Researcher: The target is a GntR family transcriptional regulator from Paracoccaceae: MTEPEPKAAALGDRVFHALLEQIHSGAIPPGTEIREARIAAEMGVSRGPVREAVRRLQGLELITRESWQRARVVRLSRAAMIDLFQLREALEGCAARLAAERMQPASAQALLAQFEPLIDGPDLDFHELVAVSSGNERLVRTLCGDLYHLLKLYRRQSGAVPERKSQAAAEHRAIAAAIAAGDGDQAEALMRAHIRLALDQLRALPEGGA

The starting minibinder is: MLDPKEEIVDIIAKVVLYKIKRNPGKDAEDFFEPSVKGLEKGLRKNLTEDLTEEVVEEIGRKLLERLREEWKKLQS

The predicted pose of the binder on its target:
Amino acid sequence: MTEPEPKAAALGDRVFHALLEQIHSGAIPPGTEIREARIAAEMGVSRGPVREAVRRLQGLELITRESWQRARVVRLSRAAMIDLFQLREALEGCAARLAAERMQPASAQALLAQFEPLIDGPDLDFHELVAVSSGNERLVRTLCGDLYHLLKLYRRQSGAVPERKSQAAAEHRAIAAAIAAGDGDQAEALMRAHIRLALDQLRALPEGGA
Amino acid sequence: MLDPKEEIVDIIAKVVLYKIKRNPGKDAEDFFEPSVKGLEKGLRKNLTEDLTEEVVEEIGRKLLERLREEWKKLQS
Repeated sequence: MTEPEPKAAALGDRVFHALLEQIHSGAIPPGTEIREARIAAEMGVSRGPVREAVRRLQGLELITRESWQRARVVRLSRAAMIDLFQLREALEGCAARLAAERMQPASAQALLAQFEPLIDGPDLDFHELVAVSSGNERLVRTLCGDLYHLLKLYRRQSGAVPERKSQAAAEHRAIAAAIAAGDGDQAEALMRAHIRLALDQLRALPEGGA
Repeated sequence: MLDPKEEIVDIIAKVVLYKIKRNPGKDAEDFFEPSVKGLEKGLRKNLTEDLTEEVVEEIGRKLLERLREEWKKLQS
């Protein structure tokens, strides 16, 4: 009789977090084969929690699996990057339009109008604020949950460009003003243009940083 | 909901709860104080006759209370 592991969920979370940090830091490089038994041995846990963590990472698209081959850490190509930003443009544009239709002007002024971009950590992010302000739970889950780690990995691999901060801030202010004015069409157009500019700048970079 | 203070708290609490959910290996309470300070910092850039320092502090207290309340619900 096999007794269930009483802390399997907690061990799964710990393995997930450890692997996630290693993927984001590059300690486990893109394309690296995932060997579940080896990971279990290295971390001093059974294979169950590792398999669960790997399944979660596959659901986040950070690990991919081909046919009969073992799972590998995702390699973000320029083409995949373009696909992701085109999806962002559509979804975040919609979120901005919905936020303009739902937010009270005073809230939009207070939260969005002069909110500077913040660095990693618990800081507030303009794009997350707009997504949540849309009131559409599926947009929020997608943008703030499902795609979050893939977007973070992408930004790290592409070498985010800090010199855009003042330009991005001005673009954020224009989007916020449209939201505060209740102008959904303009809010959407401005957000889509903002994301297209970011994509255009990434397309101008030399290949190999994907 | 028509009160801008409550709308602000609602929006930020949801953002923070998603940050917590994305970091399952971290203690959820480690997010509370930095999030409150981040919101207050952001609001202070937009002070007006109606959005005063006292109102900013009230919003911060409401956010902290809301985060503690919502986190309890998720753990039950």

Where do they meet?

Modeller: The binder's first helix lies along target S107, L111, L124, E128, V132 and C144, while its second helix reaches target A110 and P122. All structures and outcomes here are computed, and none is measured.

Researcher: What does K19Y/G25Y/G42F/K45H do to the starting template?

Modeller: The predicted effect is strongly negative. Binder K19 hydrogen-bonds to the backbone of target D123 and forms a salt bridge with E128; tyrosine trades both for contact with P122. Binder H45 loses the salt bridge to target E116. Binder F42 gains target L111 and F115, but that apparently cannot offset the losses.

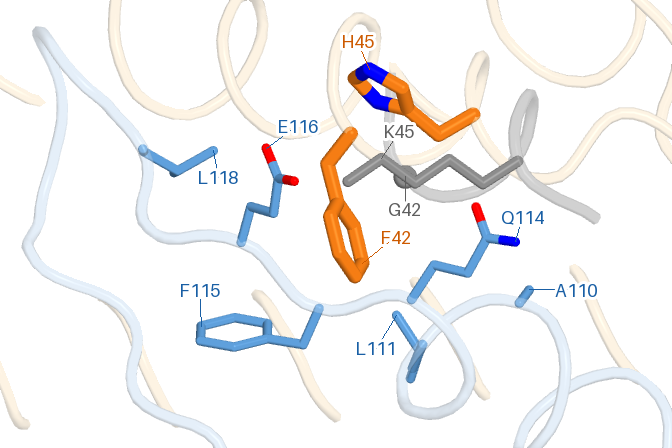
G42F and K45H near target L111, F115 and E116, with old side chains gray, new ones orange and target residues blue. Dashes in these pictures mark polar contacts in a single prediction; the text counts only contacts that most of the models share.

Researcher: And Y18W/K19W/G25N/G38I?

Modeller: This variant has a strongly negative predicted effect and docks differently. Binder position 18 leaves target V140, R141 and C144 for the area around E128 and V132, while binder W19 abandons target D123 and E128 for Q114, P117 and L118. Two bulky rings may not suit the original arrangement.

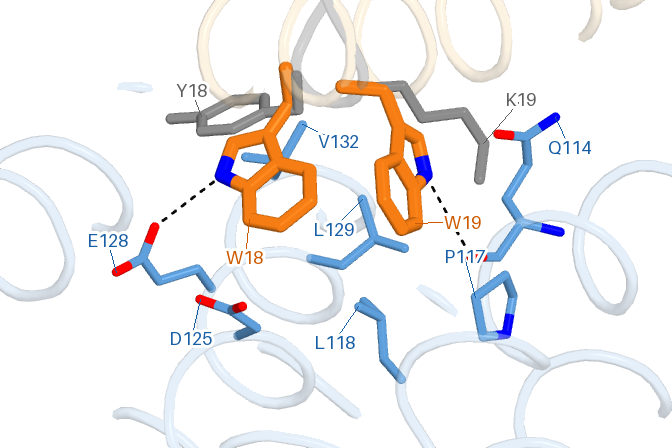
Y18W and K19W near target Q114, L118 and E128, with the old binder laid onto the new pose.

Researcher: What about D3A/K14P/Y18F/L39V?

Modeller: The predicted effect is strongly negative, with a different pose. In the first helix, binder K14 rests against target V132 and pairs with E137. Proline loses that charge and cannot donate a helical backbone hydrogen bond, so it may distort the helix. Binder F18 ends up beside target E128, L129 and V132.

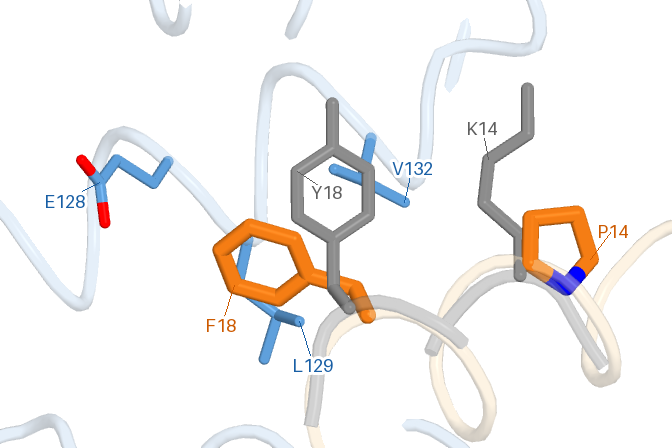
Y18F and K14P near target E128, L129 and V132, with the old binder laid onto the new pose.

Researcher: How does M1E/I11V/R22L/G42K fare?

Modeller: Its predicted effect is negative, and the pose shifts. Binder R22 forms a salt bridge with target E128, hydrogen-bonds to the C144 backbone and touches Y148. Leucine can make neither polar bond and settles against target F16, L20 and H149. The shorter binder V11 also loses target S133. Either loss could contribute.

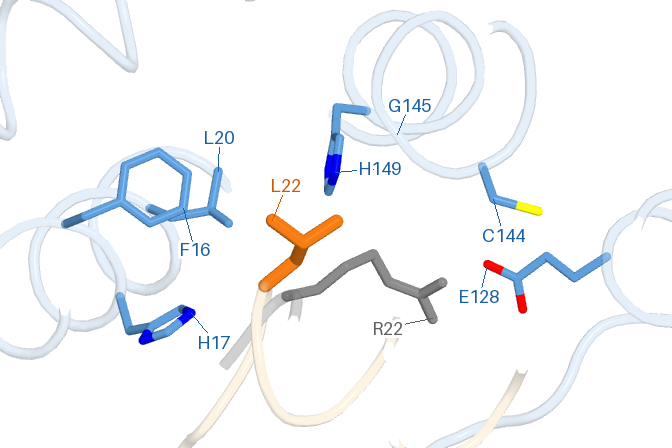
R22L with target F16, L20, E128, C144 and H149.

Researcher: What happens with L2K/E7V/I12V/V15I?

Modeller: The predicted effect is negative. Binder E7 hydrogen-bonds to target S107 and the Q104 backbone, which a valine side chain cannot do, and binder P4 and I8 also lose their hold on S107. Binder position 12 switches from target L111 to L124, and position 15 loses E128 and V132.

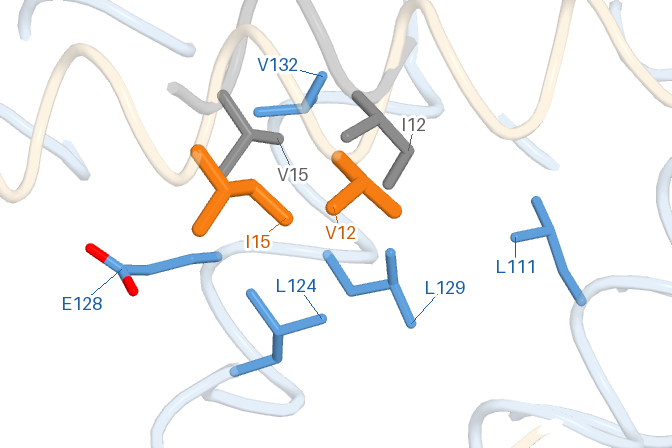
V15I and I12V among target L111, L124, L129 and V132.

Researcher: And V15I alone?

Modeller: Neutral, in the prediction. Binder I15 keeps target L129 and V132 while losing L124 and E128. This largely hydrophobic patch seems to accept either branched side chain, suggesting that the previous variant's decline involves its other changes.

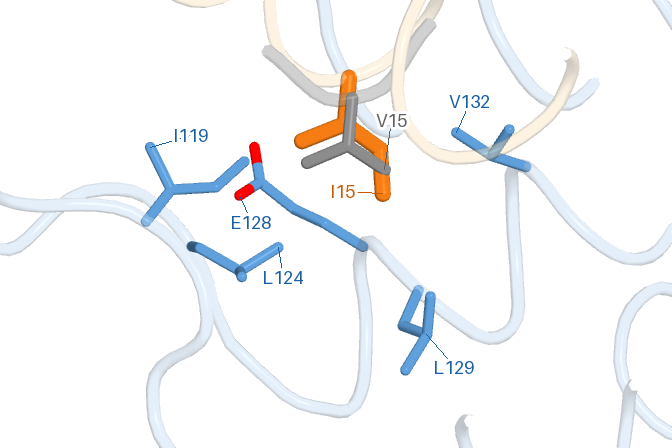
V15I beside target L124, E128, L129 and V132.

Researcher: What about D3Y/E7I/P34V/G38L?

Modeller: Here the predicted effect is negative. Binder V34 and L38, in the second helix, both contact target P122, but I7 gives up the hydrogen bonds to Q104 and S107. Binder P4 and I8 again lose S107. Position 7 probably needs a polar group, though no variant isolates it.

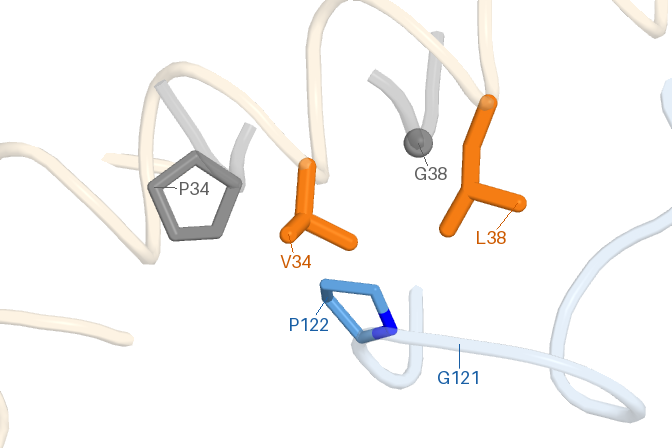
G38L and P34V beside target G121 and P122.

Researcher: What does Y18L do?

Modeller: The predicted effect is positive, and this becomes the template. Binder L18 keeps target V140 and C144 and drops R141. A smaller aliphatic side chain may fit this nonpolar spot more comfortably than a ring does.

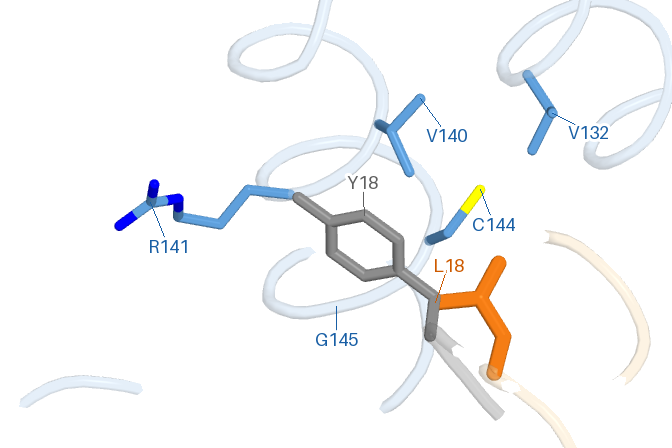
Y18L near target V140, R141 and C144.

Researcher: And D50E?

Modeller: The predicted effect is neutral, so the template stays. This binder loop position keeps its charge and has no lasting contact with the target in either form.

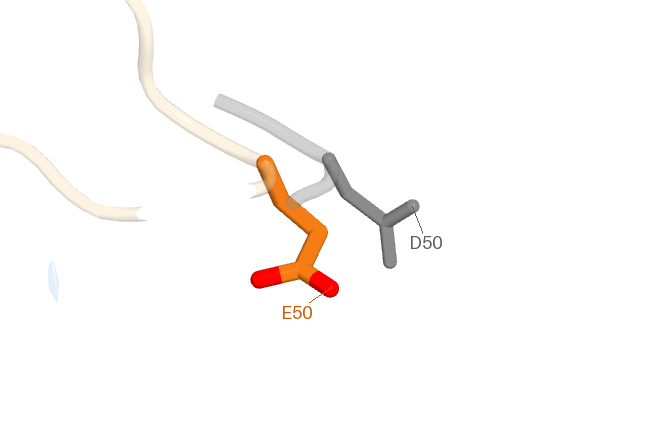
D50E, with no target residue close enough to draw.

Researcher: How about K19Y/R22E/P24F/N46L?

Modeller: The predicted effect is strongly negative, and the binder cannot be placed reliably, so its new contacts are unknown. In the template, binder K19 and R22 both pair with target E128. Removing both positive charges and adding a negative one plausibly disrupts that pairing. Binder P24 and N46, which touch target H17 and Q114, are replaced too.

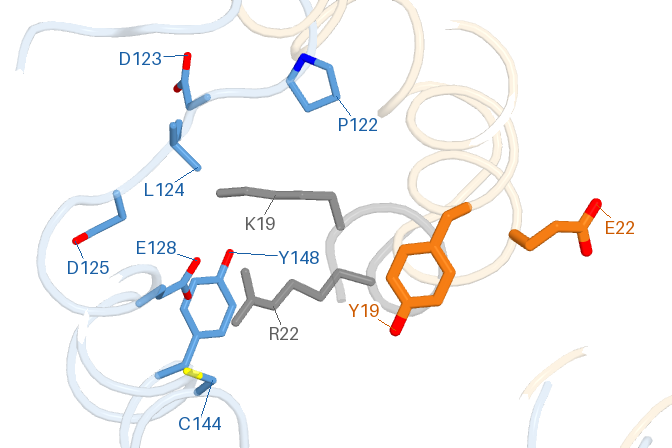
K19Y and R22E near target D123, E128 and C144, with the variant laid onto the earlier design's pose.

Researcher: What does K45A do?

Modeller: It is predicted to be neutral. In this template, binder K45 no longer holds its salt bridge to target E116, so there seems little to lose. Alanine merely grazes target P117, and the change is not kept.

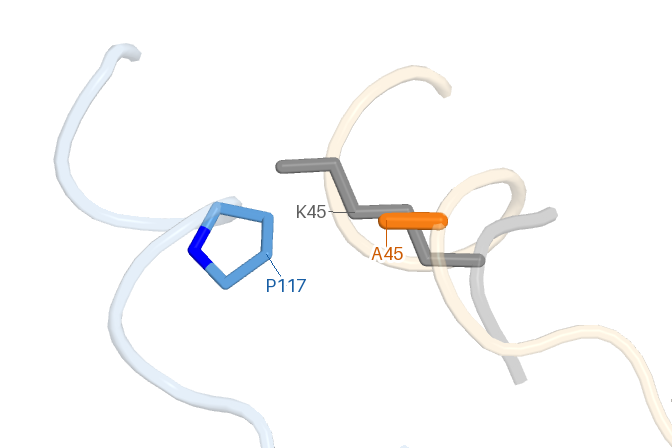
K45A beside target P117.

Researcher: And D3T/P4V/T48V/D50E?

Modeller: This variant's predicted effect is positive, making it the template. Binder V4 keeps target Q104 and A106, though the backbone hydrogen bond to S107 goes. In the loop, binder V48 makes new contacts with target A106 and Q109, and N46 gains a hydrogen bond to the A110 backbone. Binder T3 and E50 only brush the target. Better nonpolar cover around target A106 may help, but no single change can take the credit.

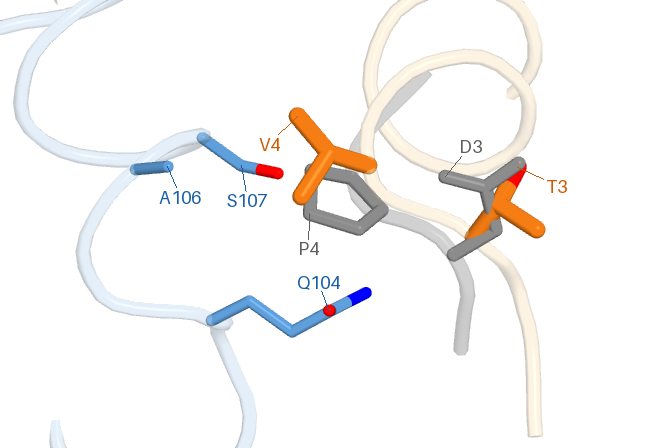
P4V and D3T near target Q104, A106 and S107.

Researcher: What about L18D?

Modeller: A negative effect is predicted. Binder position 18 loses its contact with target C144 and puts a carboxylate close to that of E128. Charge repulsion and lost hydrophobic contact are the likely causes.

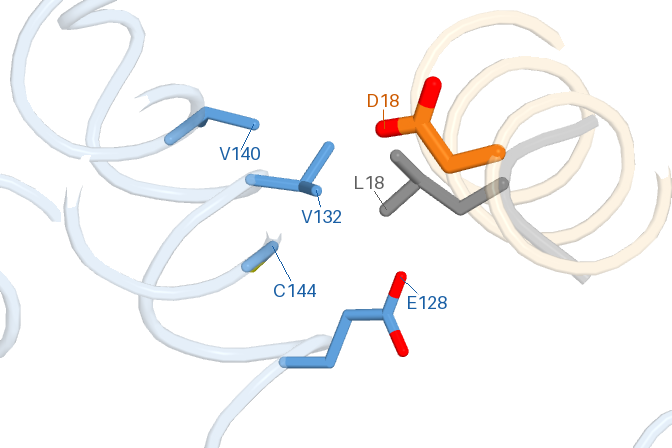
L18D near target E128, V140 and C144.

Researcher: How does I8V/R22Y/P34A/N46M fare?

Modeller: The predicted effect is strongly negative, and the pose slides. Binder Y22 gives up target E128, C144 and Y148 for L20 and H149, and M46 loses the hydrogen bond to A110. Binder K19 releases the D123 backbone while pairing with target D120 and D125. Every variant replacing R22 fares worse, which suggests it helps fix the pose, though other changes always accompany it.

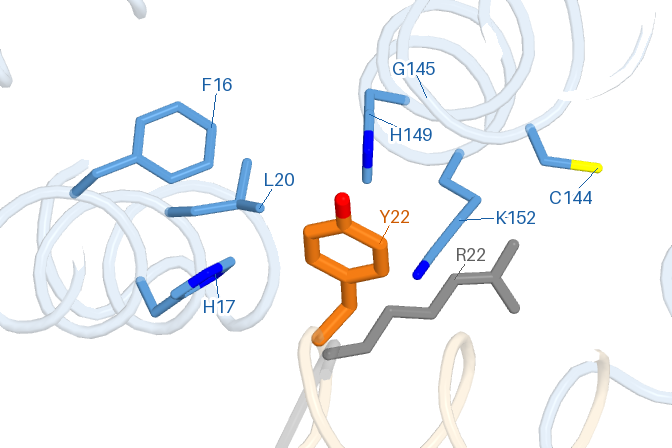
R22Y with target L20, C144 and H149.

Researcher: And L47P?

Modeller: The predicted effect is neutral. Neither side chain at this binder loop position engages the target. Nearby, binder N46 loses its hydrogen bond to target A110 while E50 gains contact with A106, perhaps an even trade. The template stays.

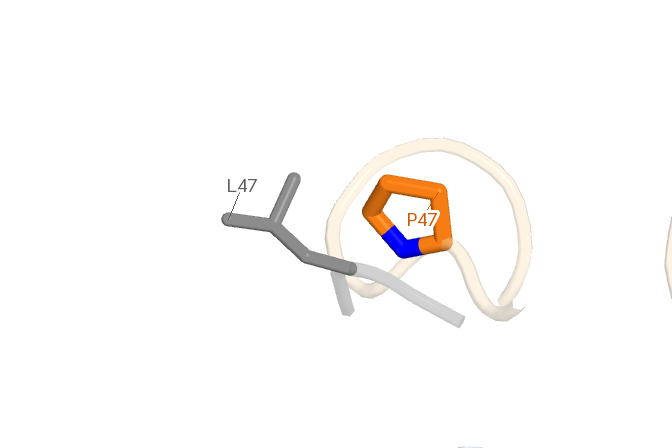
L47P, with no target residue near enough to show.

Researcher: Which design is best overall?

Modeller: The one carrying D3T/P4V/Y18L/T48V/D50E, which is predicted to improve on the start and has a confidently modelled interface: MLTVKEEIVDIIAKVVLLKIKRNPGKDAEDFFEPSVKGLEKGLRKNLVEELTEEVVEEIGRKLLERLREEWKKLQS

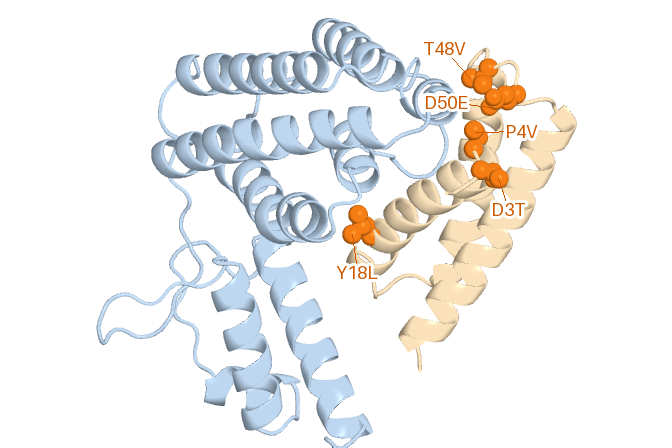
The final complex, with the target pale blue, the binder pale orange and side chains that differ from the start as orange spheres.

Researcher: So what does this target want from a binder?

Modeller: The predictions favor a helix with aliphatic side chains at binder positions 8, 11, 12 and 15, together covering target L111, L124, L129 and V132, and leucine at 18 against target C144. They favor polar anchors at both ends: binder E7 for target Q104 and S107, K19 for the D123 backbone, and R22 for E128 and the C144 backbone. Valines at binder 4 and 48 cover target A106, though their benefit appears only within a group of changes. Binder positions 45, 47 and 50 tolerate the single changes tried.

They disfavor a negative charge at binder 18, near target E128. Less certainly, since these changes come in combinations, they argue against proline in the middle of the first helix and against swapping the polar anchors for hydrophobic or aromatic side chains.